Side-chain replacements in a nanobody against a cyanobacterial cyclase/dehydrase

Target, a cyclase/dehydrase from Cyanobacteriota: MMPVAAAAPAARVLLKGKDGTYTASMFVATTPKRAWAVLTNYEGLAGQLPDLKASKLLKRQGNKLELQHTYQAPYTFGRRIQATLEMTETPIRKLSYTLIRGDQIRRLQGSWTITPVQGGVQLRHQIQVDPEVPALMRPIYNDLFETNLQQSMQILRKLMEQPG

Starting nanobody, numbered sequentially: DVQLVESGGGLVHPGGSLRLSCAASGRTSGIFLMGWFRQAPGKDREFVAAILWRSGSAYYADSVQGRFTISRDNDKNSVYLQMNSLKPEDTAVYYCAAVAGRRRGGFVEFHYYWGRGTQVTVSS

Folding the sequences together gives this model.
């Protein structure tokens, strides 16, 4: 298992949890408004986050929307799988999601929260995922998923800290 | 930059056996997962078996558990699929697949490779 890449102490990803239930958090030197803009740029994040290849808006009604995500991940040998998520937006503060339907995924839900702190924001991602993988594959799936969570946080931080 | 070449397919009667081989060449460093998929006429490609390169741990689709065995030869950068007790529903083109992890700018980037496939036909 690879350790988290060396980062400044204030930029370290704190990952807690196991077996599909995780909380990842990190300080980001940005404004809540900028963090929100990056996080909700759904179609623009596709191709930038490790496993997310496409994000398509299917419909929006108020603060709820449906996205079709296309993933390409090492545990599927790069085969594309699709998931449709319901997103609930609380602007500049919280983004929640649940799985409506998906290939090879029994459960996927979670939330992103943006909390203003001195000098920036605390970005937090809570996630529950239950993939349809053989039991013997679970430890490898968990290792790869945890790596994805850490890398995704670092990518989001870099995007949020760039001048807009 | 990685090429996968399958061999060993053919025609066999129900209950028979075949051994598939897949040789990896080119920039094989970083490959950590290899496996087999198959695609029957009119169906989607489905997972058959996979092996972790370093540990040798293997896992299988339910439909082949107990009949198929995946193995590896690190010296030859090859994986094998021993298929016993073959059934007509095992008829498919079998594809070798590999996943490599490579470092880029402090992150791990995953690369995916597929072979061209080898035909397996199980017929009475």
């Amino acid at each position: 298992m690879m350790p988290v890449a060396a980062a400044a102490p204030a930029a370290r990803v704190l990952l807690k949890g196991k077996d599909g239930t995780y909380t990842a958090s990190m300080f980001v030197a940005t404004t809540p408004k900028r963090a929100w803009a990056v996080l909700t740029n759904y179609e623009g994040l596709a191709g930038q986050l490790p496993d997310l290849k496409a994000s398509k808006l299917l419909k929006r009604q108020g603060n709820k929307l449906e996205l079709q995500h296309t993933y390409q991940a090492p545990y599927t040998f790069g085969r594309r799988i699709q998931a449709t998520l319901e997103m609930t937006e609380t602007p500049i503060r919280k983004l929640s999601y649940t799985l409506i339907r998906g290939d090879q995924i029994r459960r996927l839900q979670g939330s992103w929260t943006i909390t203003p702190v001195q000098g920036g924001v605390q970005l937090r991602h809570q996630i529950q995922v239950d993939p349809e993988v053989p039991a013997l594959m679970r430890p490898i799936y968990n290792d790869l998923f945890e790596t994805n969570l850490q890398q995704s946080m670092q990518i989001l931080r870099k995007l949020m800290e760039q001048p807009g | 930059d990685v090429q996968l070449v399958e061999s060993g397919g053919g025609l066999v009667h129900p209950g028979g056996s075949l051994r598939l081989s897949c040789a990896a060449s080119g920039r094989t460093s970083g490959i950590f997962l290899m496996g087999w998929f198959r695609q029957a006429p009119g169906k989607d490609r489905e997972f058959v078996a996979a092996i972790l390169w370093r540990s040798g741990s293997a896992y299988y689709a339910d439909s082949v558990q107990g009949r198929f065995t995946i193995s590896r030869d690190n010296d030859k950068n090859s994986v094998y699929l021993q298929m016993n007790s073959l059934k007509p529903e095992d008829t498919a083109v079998y594809y070798c697949a590999a996943v490599a992890g490579r470092r880029r700018g402090g992150f791990v980037e995953f690369h995916y490779y597929w072979g061209r496939g080898t035909q397996v036909t199980v017929s009475s």

All structures and binding changes here are computed, not measured, and reflect how a structure prediction model rates each variant's interface.

1. Problem: The binder's Leu52, in CDR2, rests against target Ile140. What does L52Q do? Solution: Predicted binding is improved, and the replacement is kept. Gln52 still meets Ile140 and adds a hydrogen bond to the backbone of target Leu136. Leucine's side chain cannot make that bond, which may explain the gain.

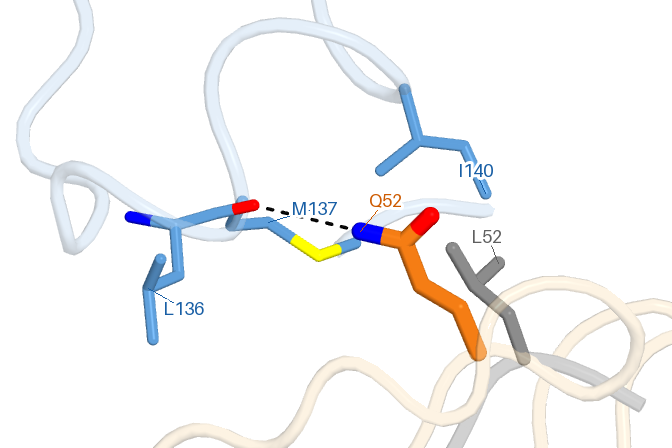
L52Q, with the old side chain gray, the new one orange, and target Leu136, Met137 and Ile140 blue. Dashes in these pictures mark polar contacts in a single prediction; the text counts only contacts that most of the models share.

2. Problem: Binder Tyr59 touches target Pro134 and Met137, while Phe110 in CDR3 touches target Pro74 and Leu144. How do Y59F and F110Y fare together? Solution: The pair is predicted to boost binding, and both carry forward. Phe59 lies against target Leu136 and Met137, Tyr110 keeps the same partners, and binder Phe107 regains a contact with target Ile155 lost in round 1. Dropping a hydroxyl may suit the nonpolar patch around Met137, but neither replacement can be credited alone.

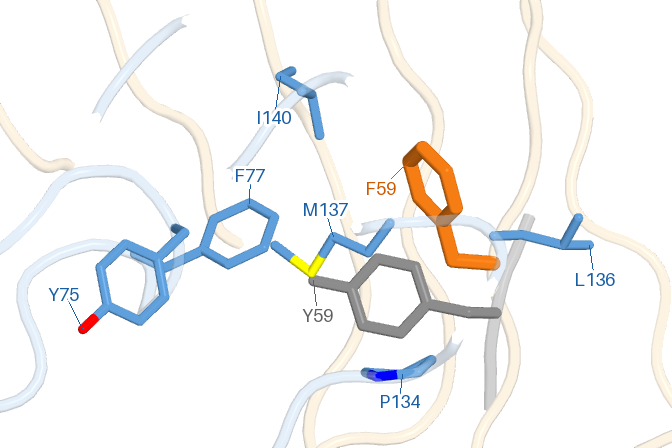
Y59F near target Pro134, Leu136, Met137 and Ile140.

3. Problem: Leu33 in CDR1 contacts target Phe77, and Tyr112 in CDR3 lies along the target loop at Gln72, Ala73, Pro74, Phe77 and Gly78. What follows from L33H with Y112L? Solution: Predicted binding falls far below that of the best design so far. The model cannot place the binder reliably, perhaps because both replacements disturb the packing around Phe77.

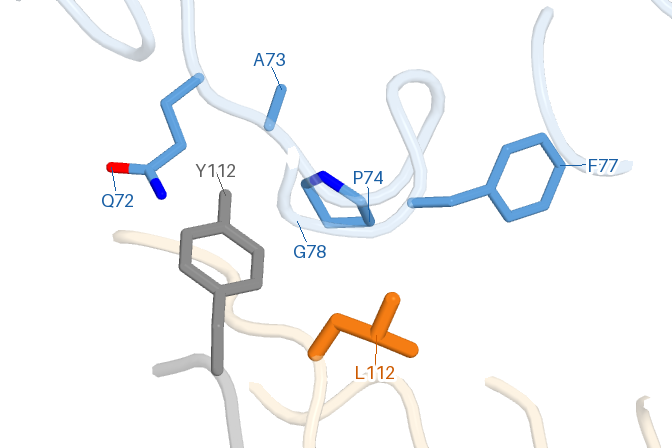
Y112L beside target Gln72, Pro74 and Phe77.

4. Problem: Gly35 in CDR1 only grazes target Phe77, whose loop binder Tyr112 covers. What about G35T with Y112Q? Solution: This variant is much less likely to bind, by the model. No dependable arrangement emerges. Crowding by threonine or loss of the broad tyrosine ring could each be responsible.

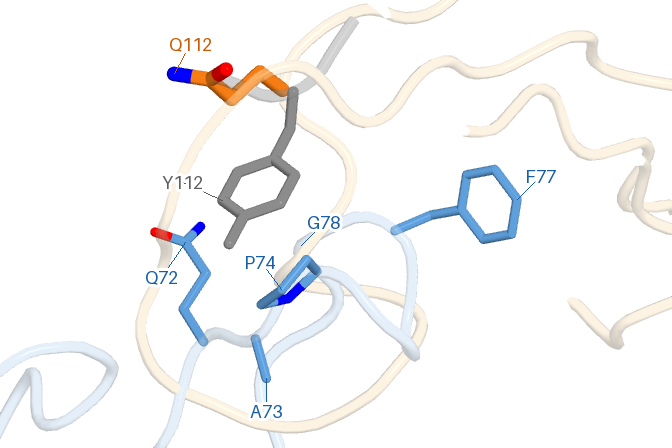
Y112Q laid onto the earlier design's pose, near target Gln72, Pro74 and Phe77.

5. Problem: Ala50 in CDR2 touches target Phe77, and binder Tyr110 meets target Pro74 and Leu144. What do A50I and Y110N do? Solution: Predicted binding is essentially unchanged, and neither is kept. Ile50 still touches Phe77, Asn110 hydrogen-bonds to target Asp51, and the binder shifts. Its Phe32 and Leu33 reach Pro74 and its Gln52 bonds to target Asp143, but its Phe37 leaves target Arg79 and its Phe107 leaves target Gln151 and Gln154. Gains and losses seem to cancel.

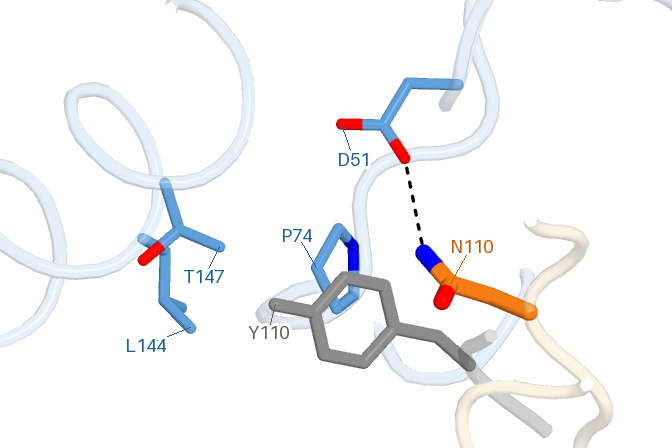
Y110N among target Asp51, Pro74, Leu144 and Thr147.

6. Problem: Binder Gly35 sits at the edge of target Phe77, and binder Tyr110 against target Pro74 and Leu144. How does G35S with Y110F perform? Solution: Predicted binding is sharply reduced. The binder's placement becomes uncertain. Since earlier designs accommodate Phe110, serine is the likelier cause, though it is not tested alone.

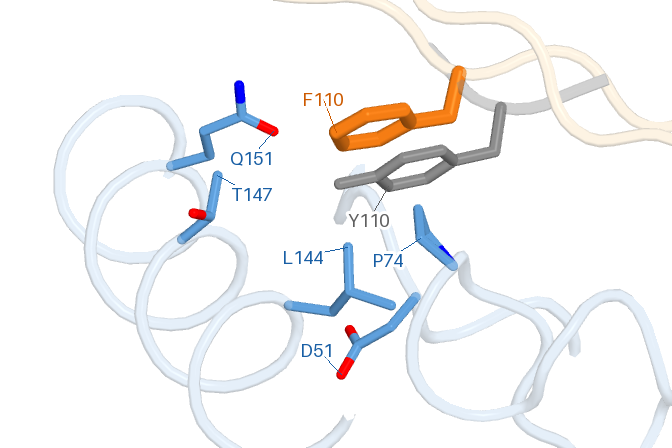
Y110F with target Asp51, Pro74 and Leu144.

7. Problem: Binder Leu33 leans on target Phe77, while Gly105 in CDR3 has no consistent partner. What comes of L33R with G105R? Solution: The pair is predicted to diminish binding greatly. There is no trustworthy complex to inspect, but a charge beside Phe77 is a plausible cause.

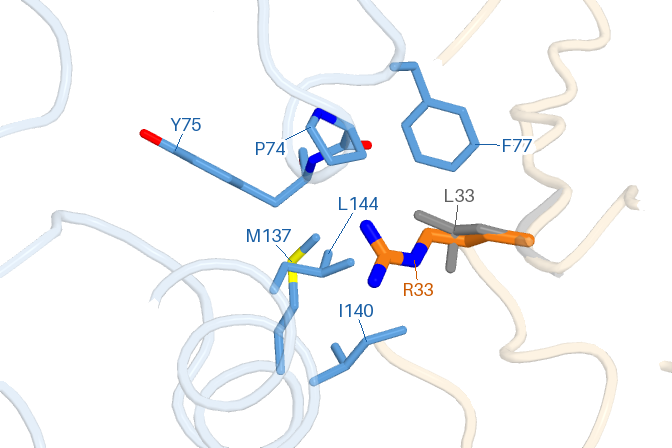
L33R overlaid on the earlier design's pose, near target Pro74, Tyr75 and Phe77.

8. Problem: Ala97, at the base of CDR3, contacts target Phe77. What is the effect of A97Y? Solution: By the model, binding is far less likely. The binder finds no convincing position, which suggests that a ring cannot fit where alanine's methyl group meets Phe77.

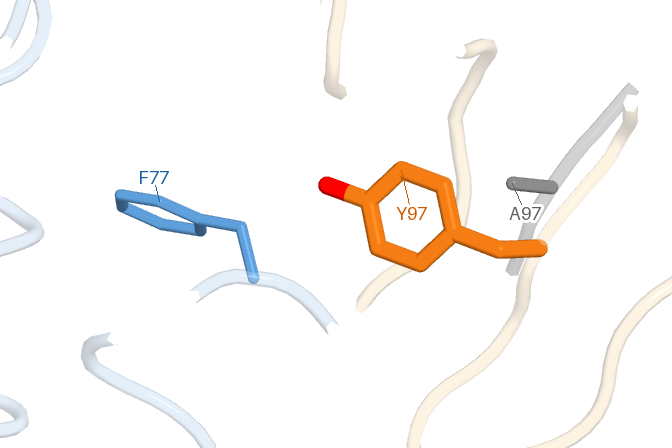
A97Y next to target Phe77.

9. Problem: Ala58 in CDR2 brushes target Leu136, and Phe107 in CDR3 lies on a target helix at Gln151, Gln154, Ile155 and Lys158. What happens with A58L and F107E? Solution: Predicted binding is greatly reduced. Leu58 remains marginal, while Glu107 touches Ile155 and forms a salt bridge with Lys158. The charge pair probably cannot repay the lost ring packing, although Leu58 may also contribute.

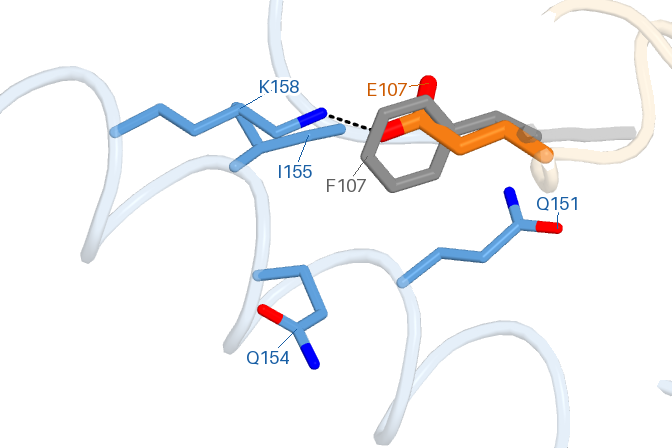
F107E facing target Gln151, Gln154, Ile155 and Lys158.

10. Problem: Binder Phe59 sits against target Leu136 and Met137. How does F59W fare? Solution: It is predicted to boost binding and joins the best design so far. Trp59 keeps Met137 and trades Leu136 for target Pro134 and Ile140. The larger ring likely covers this hydrophobic patch more fully.

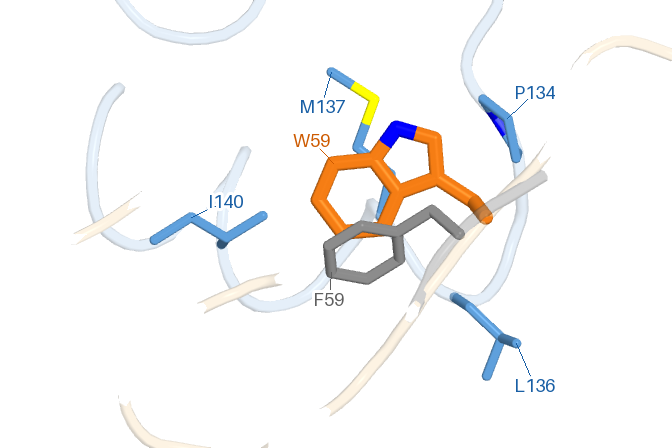
F59W beside target Pro134, Leu136, Met137 and Ile140.

11. Problem: Binder Gly35 makes only glancing contact with target Phe77. What does G35H do? Solution: Predicted binding drops steeply. The model settles on no clear complex, as with the threonine and serine variants. Glycine may leave room that Phe77 needs.

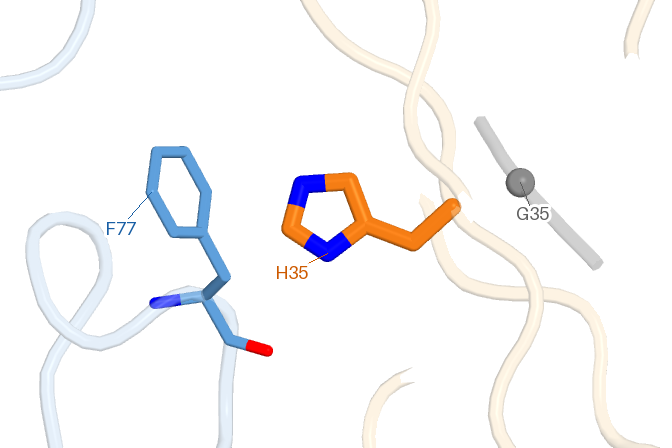
G35H near target Phe77.

12. Problem: Ala98 in CDR3 scarcely reaches target Phe77. What about A98M? Solution: The variant is less likely to bind, by the model. Met98 is just as peripheral, so the contacts do not explain the loss.

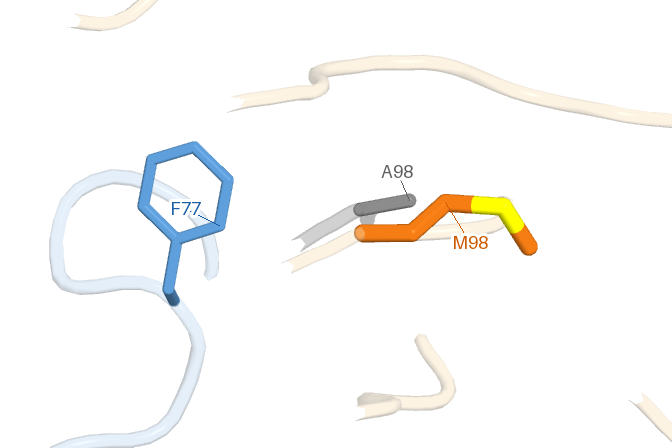
A98M with target Phe77.

13. Problem: Binder Leu33 meets target Phe77, and binder Phe107 spans the target helix from Gln151 to Lys158. What follows from L33I with F107V? Solution: Predicted binding is reduced. Ile33 retains Phe77, but Val107 reaches only Gln151, and binder Arg45 loses its backbone hydrogen bond to target Arg79. Thinner coverage of the helix may matter, though the two effects are not separated.

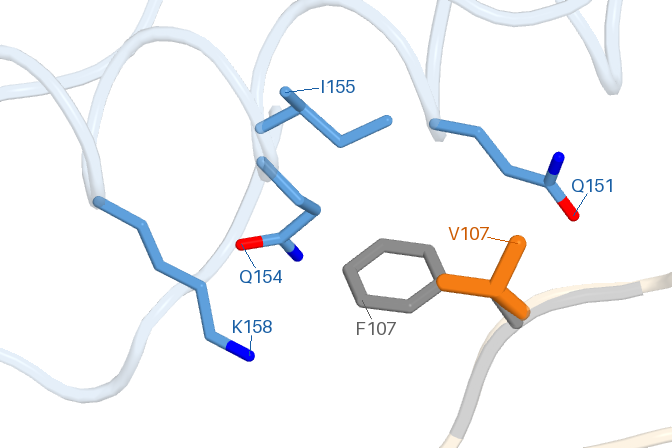
F107V opposite target Gln151, Gln154, Ile155 and Lys158.

14. Problem: Binder Ala97 abuts target Phe77. How does A97L perform? Solution: It is predicted to diminish binding severely. Leu97 still touches Phe77, as binder Phe47 now does, but the bond from binder Arg45 to target Arg79 disappears. As with tyrosine, extra bulk here probably keeps the target loop from seating well.

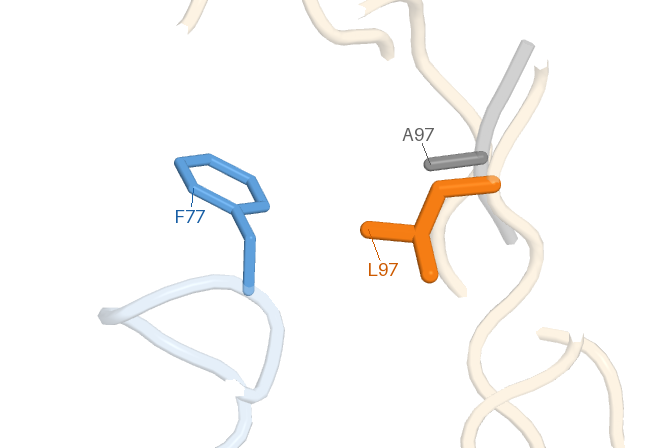
A97L beside target Phe77.

15. Problem: Binder Ala58 lightly touches target Leu136, and binder Tyr110 rests on target Pro74 and Leu144. What do A58V and Y110G do? Solution: The model makes binding much less likely. It offers no reliable placement. Glycine can supply neither a ring's packing nor asparagine's side-chain hydrogen bond, and may loosen CDR3, but valine's share is unknown.

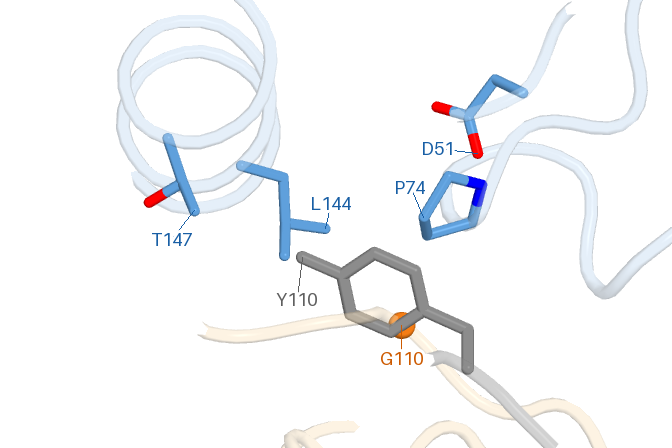
Y110G near target Asp51, Pro74, Leu144 and Thr147.

16. Problem: Binder Leu33 presses against target Phe77. What is the effect of L33Q? Solution: Predicted binding is strongly reduced. Gln33 keeps the Phe77 contact and even hydrogen-bonds to the backbone of target Pro74. Burying a polar amide here probably costs more than that bond returns.

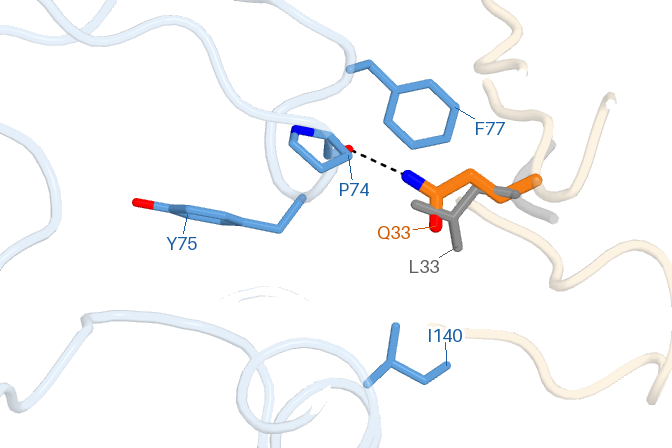
L33Q among target Pro74, Tyr75, Phe77 and Ile140.

17. Problem: With binder Leu33 again starting against target Phe77, what does L33R do alone? Solution: It is predicted to diminish binding greatly. The complex is poorly defined, so this replacement suffices for a loss like that in round 7. A long, charged side chain appears unsuited to this nonpolar site.

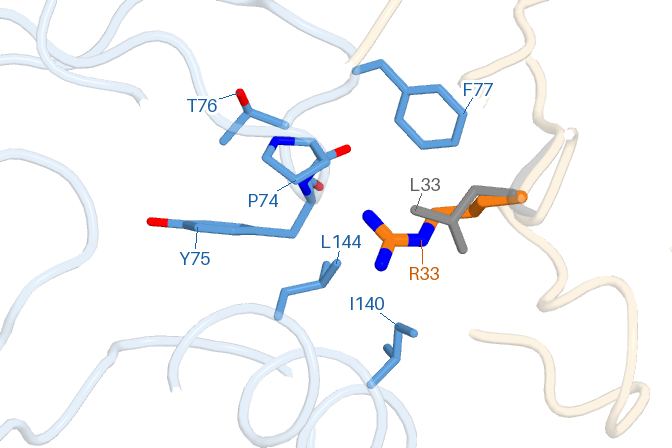
L33R superimposed on the earlier design's pose, with target Pro74, Tyr75, Thr76 and Phe77.

18. Problem: Binder Tyr110 contacts target Pro74 and Leu144. How does Y110W fare? Solution: Predicted binding is reduced. Trp110 keeps both partners, but binder Val108 loses its backbone hydrogen bond to target Gln151. The larger ring may nudge that part of CDR3 out of position.

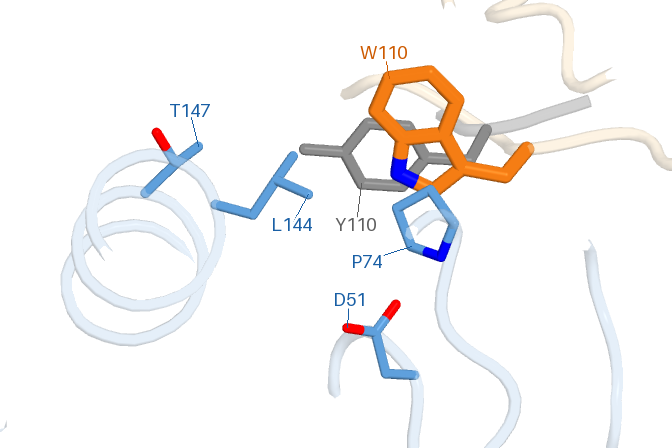
Y110W alongside target Asp51, Pro74, Leu144 and Thr147.

The best design overall comes from round 10 and is far more likely to bind than the start, by the model. It carries L52Q, F110Y and Y59W, the last reached by way of phenylalanine.

Final nanobody: DVQLVESGGGLVHPGGSLRLSCAASGRTSGIFLMGWFRQAPGKDREFVAAIQWRSGSAWYADSVQGRFTISRDNDKNSVYLQMNSLKPEDTAVYYCAAVAGRRRGGFVEYHYYWGRGTQVTVSS

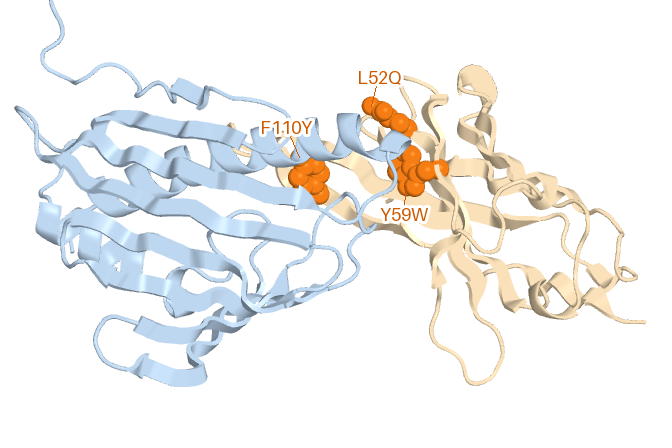
The final complex, with the target pale blue, the binder pale orange and the side chains that differ from the start as orange spheres.

The predictions favor a binder that surrounds target Phe77 with nonpolar surface while leaving it room. Binder Leu33, Phe37, Ala50, Ala97, Val99 and Tyr112 line this site, and the backbone of binder Arg45 holds nearby target Arg79. The model prefers leucine at binder position 33, glycine at 35 and alanine at 97. Tyr112 also seems worth keeping, though it is only replaced alongside other changes.

On the target's helices, the predictions favor binder Trp59 over target Pro134, Met137 and Ile140, with binder Gln52 beside Ile140, although its early hydrogen bond is absent from the final model. They also favor binder Phe107 along target Gln151 to Lys158, supported by the backbone bond from binder Val108. Tyrosine at binder position 110 suits target Pro74 and Leu144 better than tryptophan, while asparagine is tolerated there together with A50I.

The changes to avoid, by the model, are polar or charged residues at binder position 33, any added side chain at 35, bulk at 97 or 98, and probably loss of the ring at 107. A new hydrogen bond or salt bridge does not by itself improve predicted binding when it replaces a well-fitted hydrophobic side chain.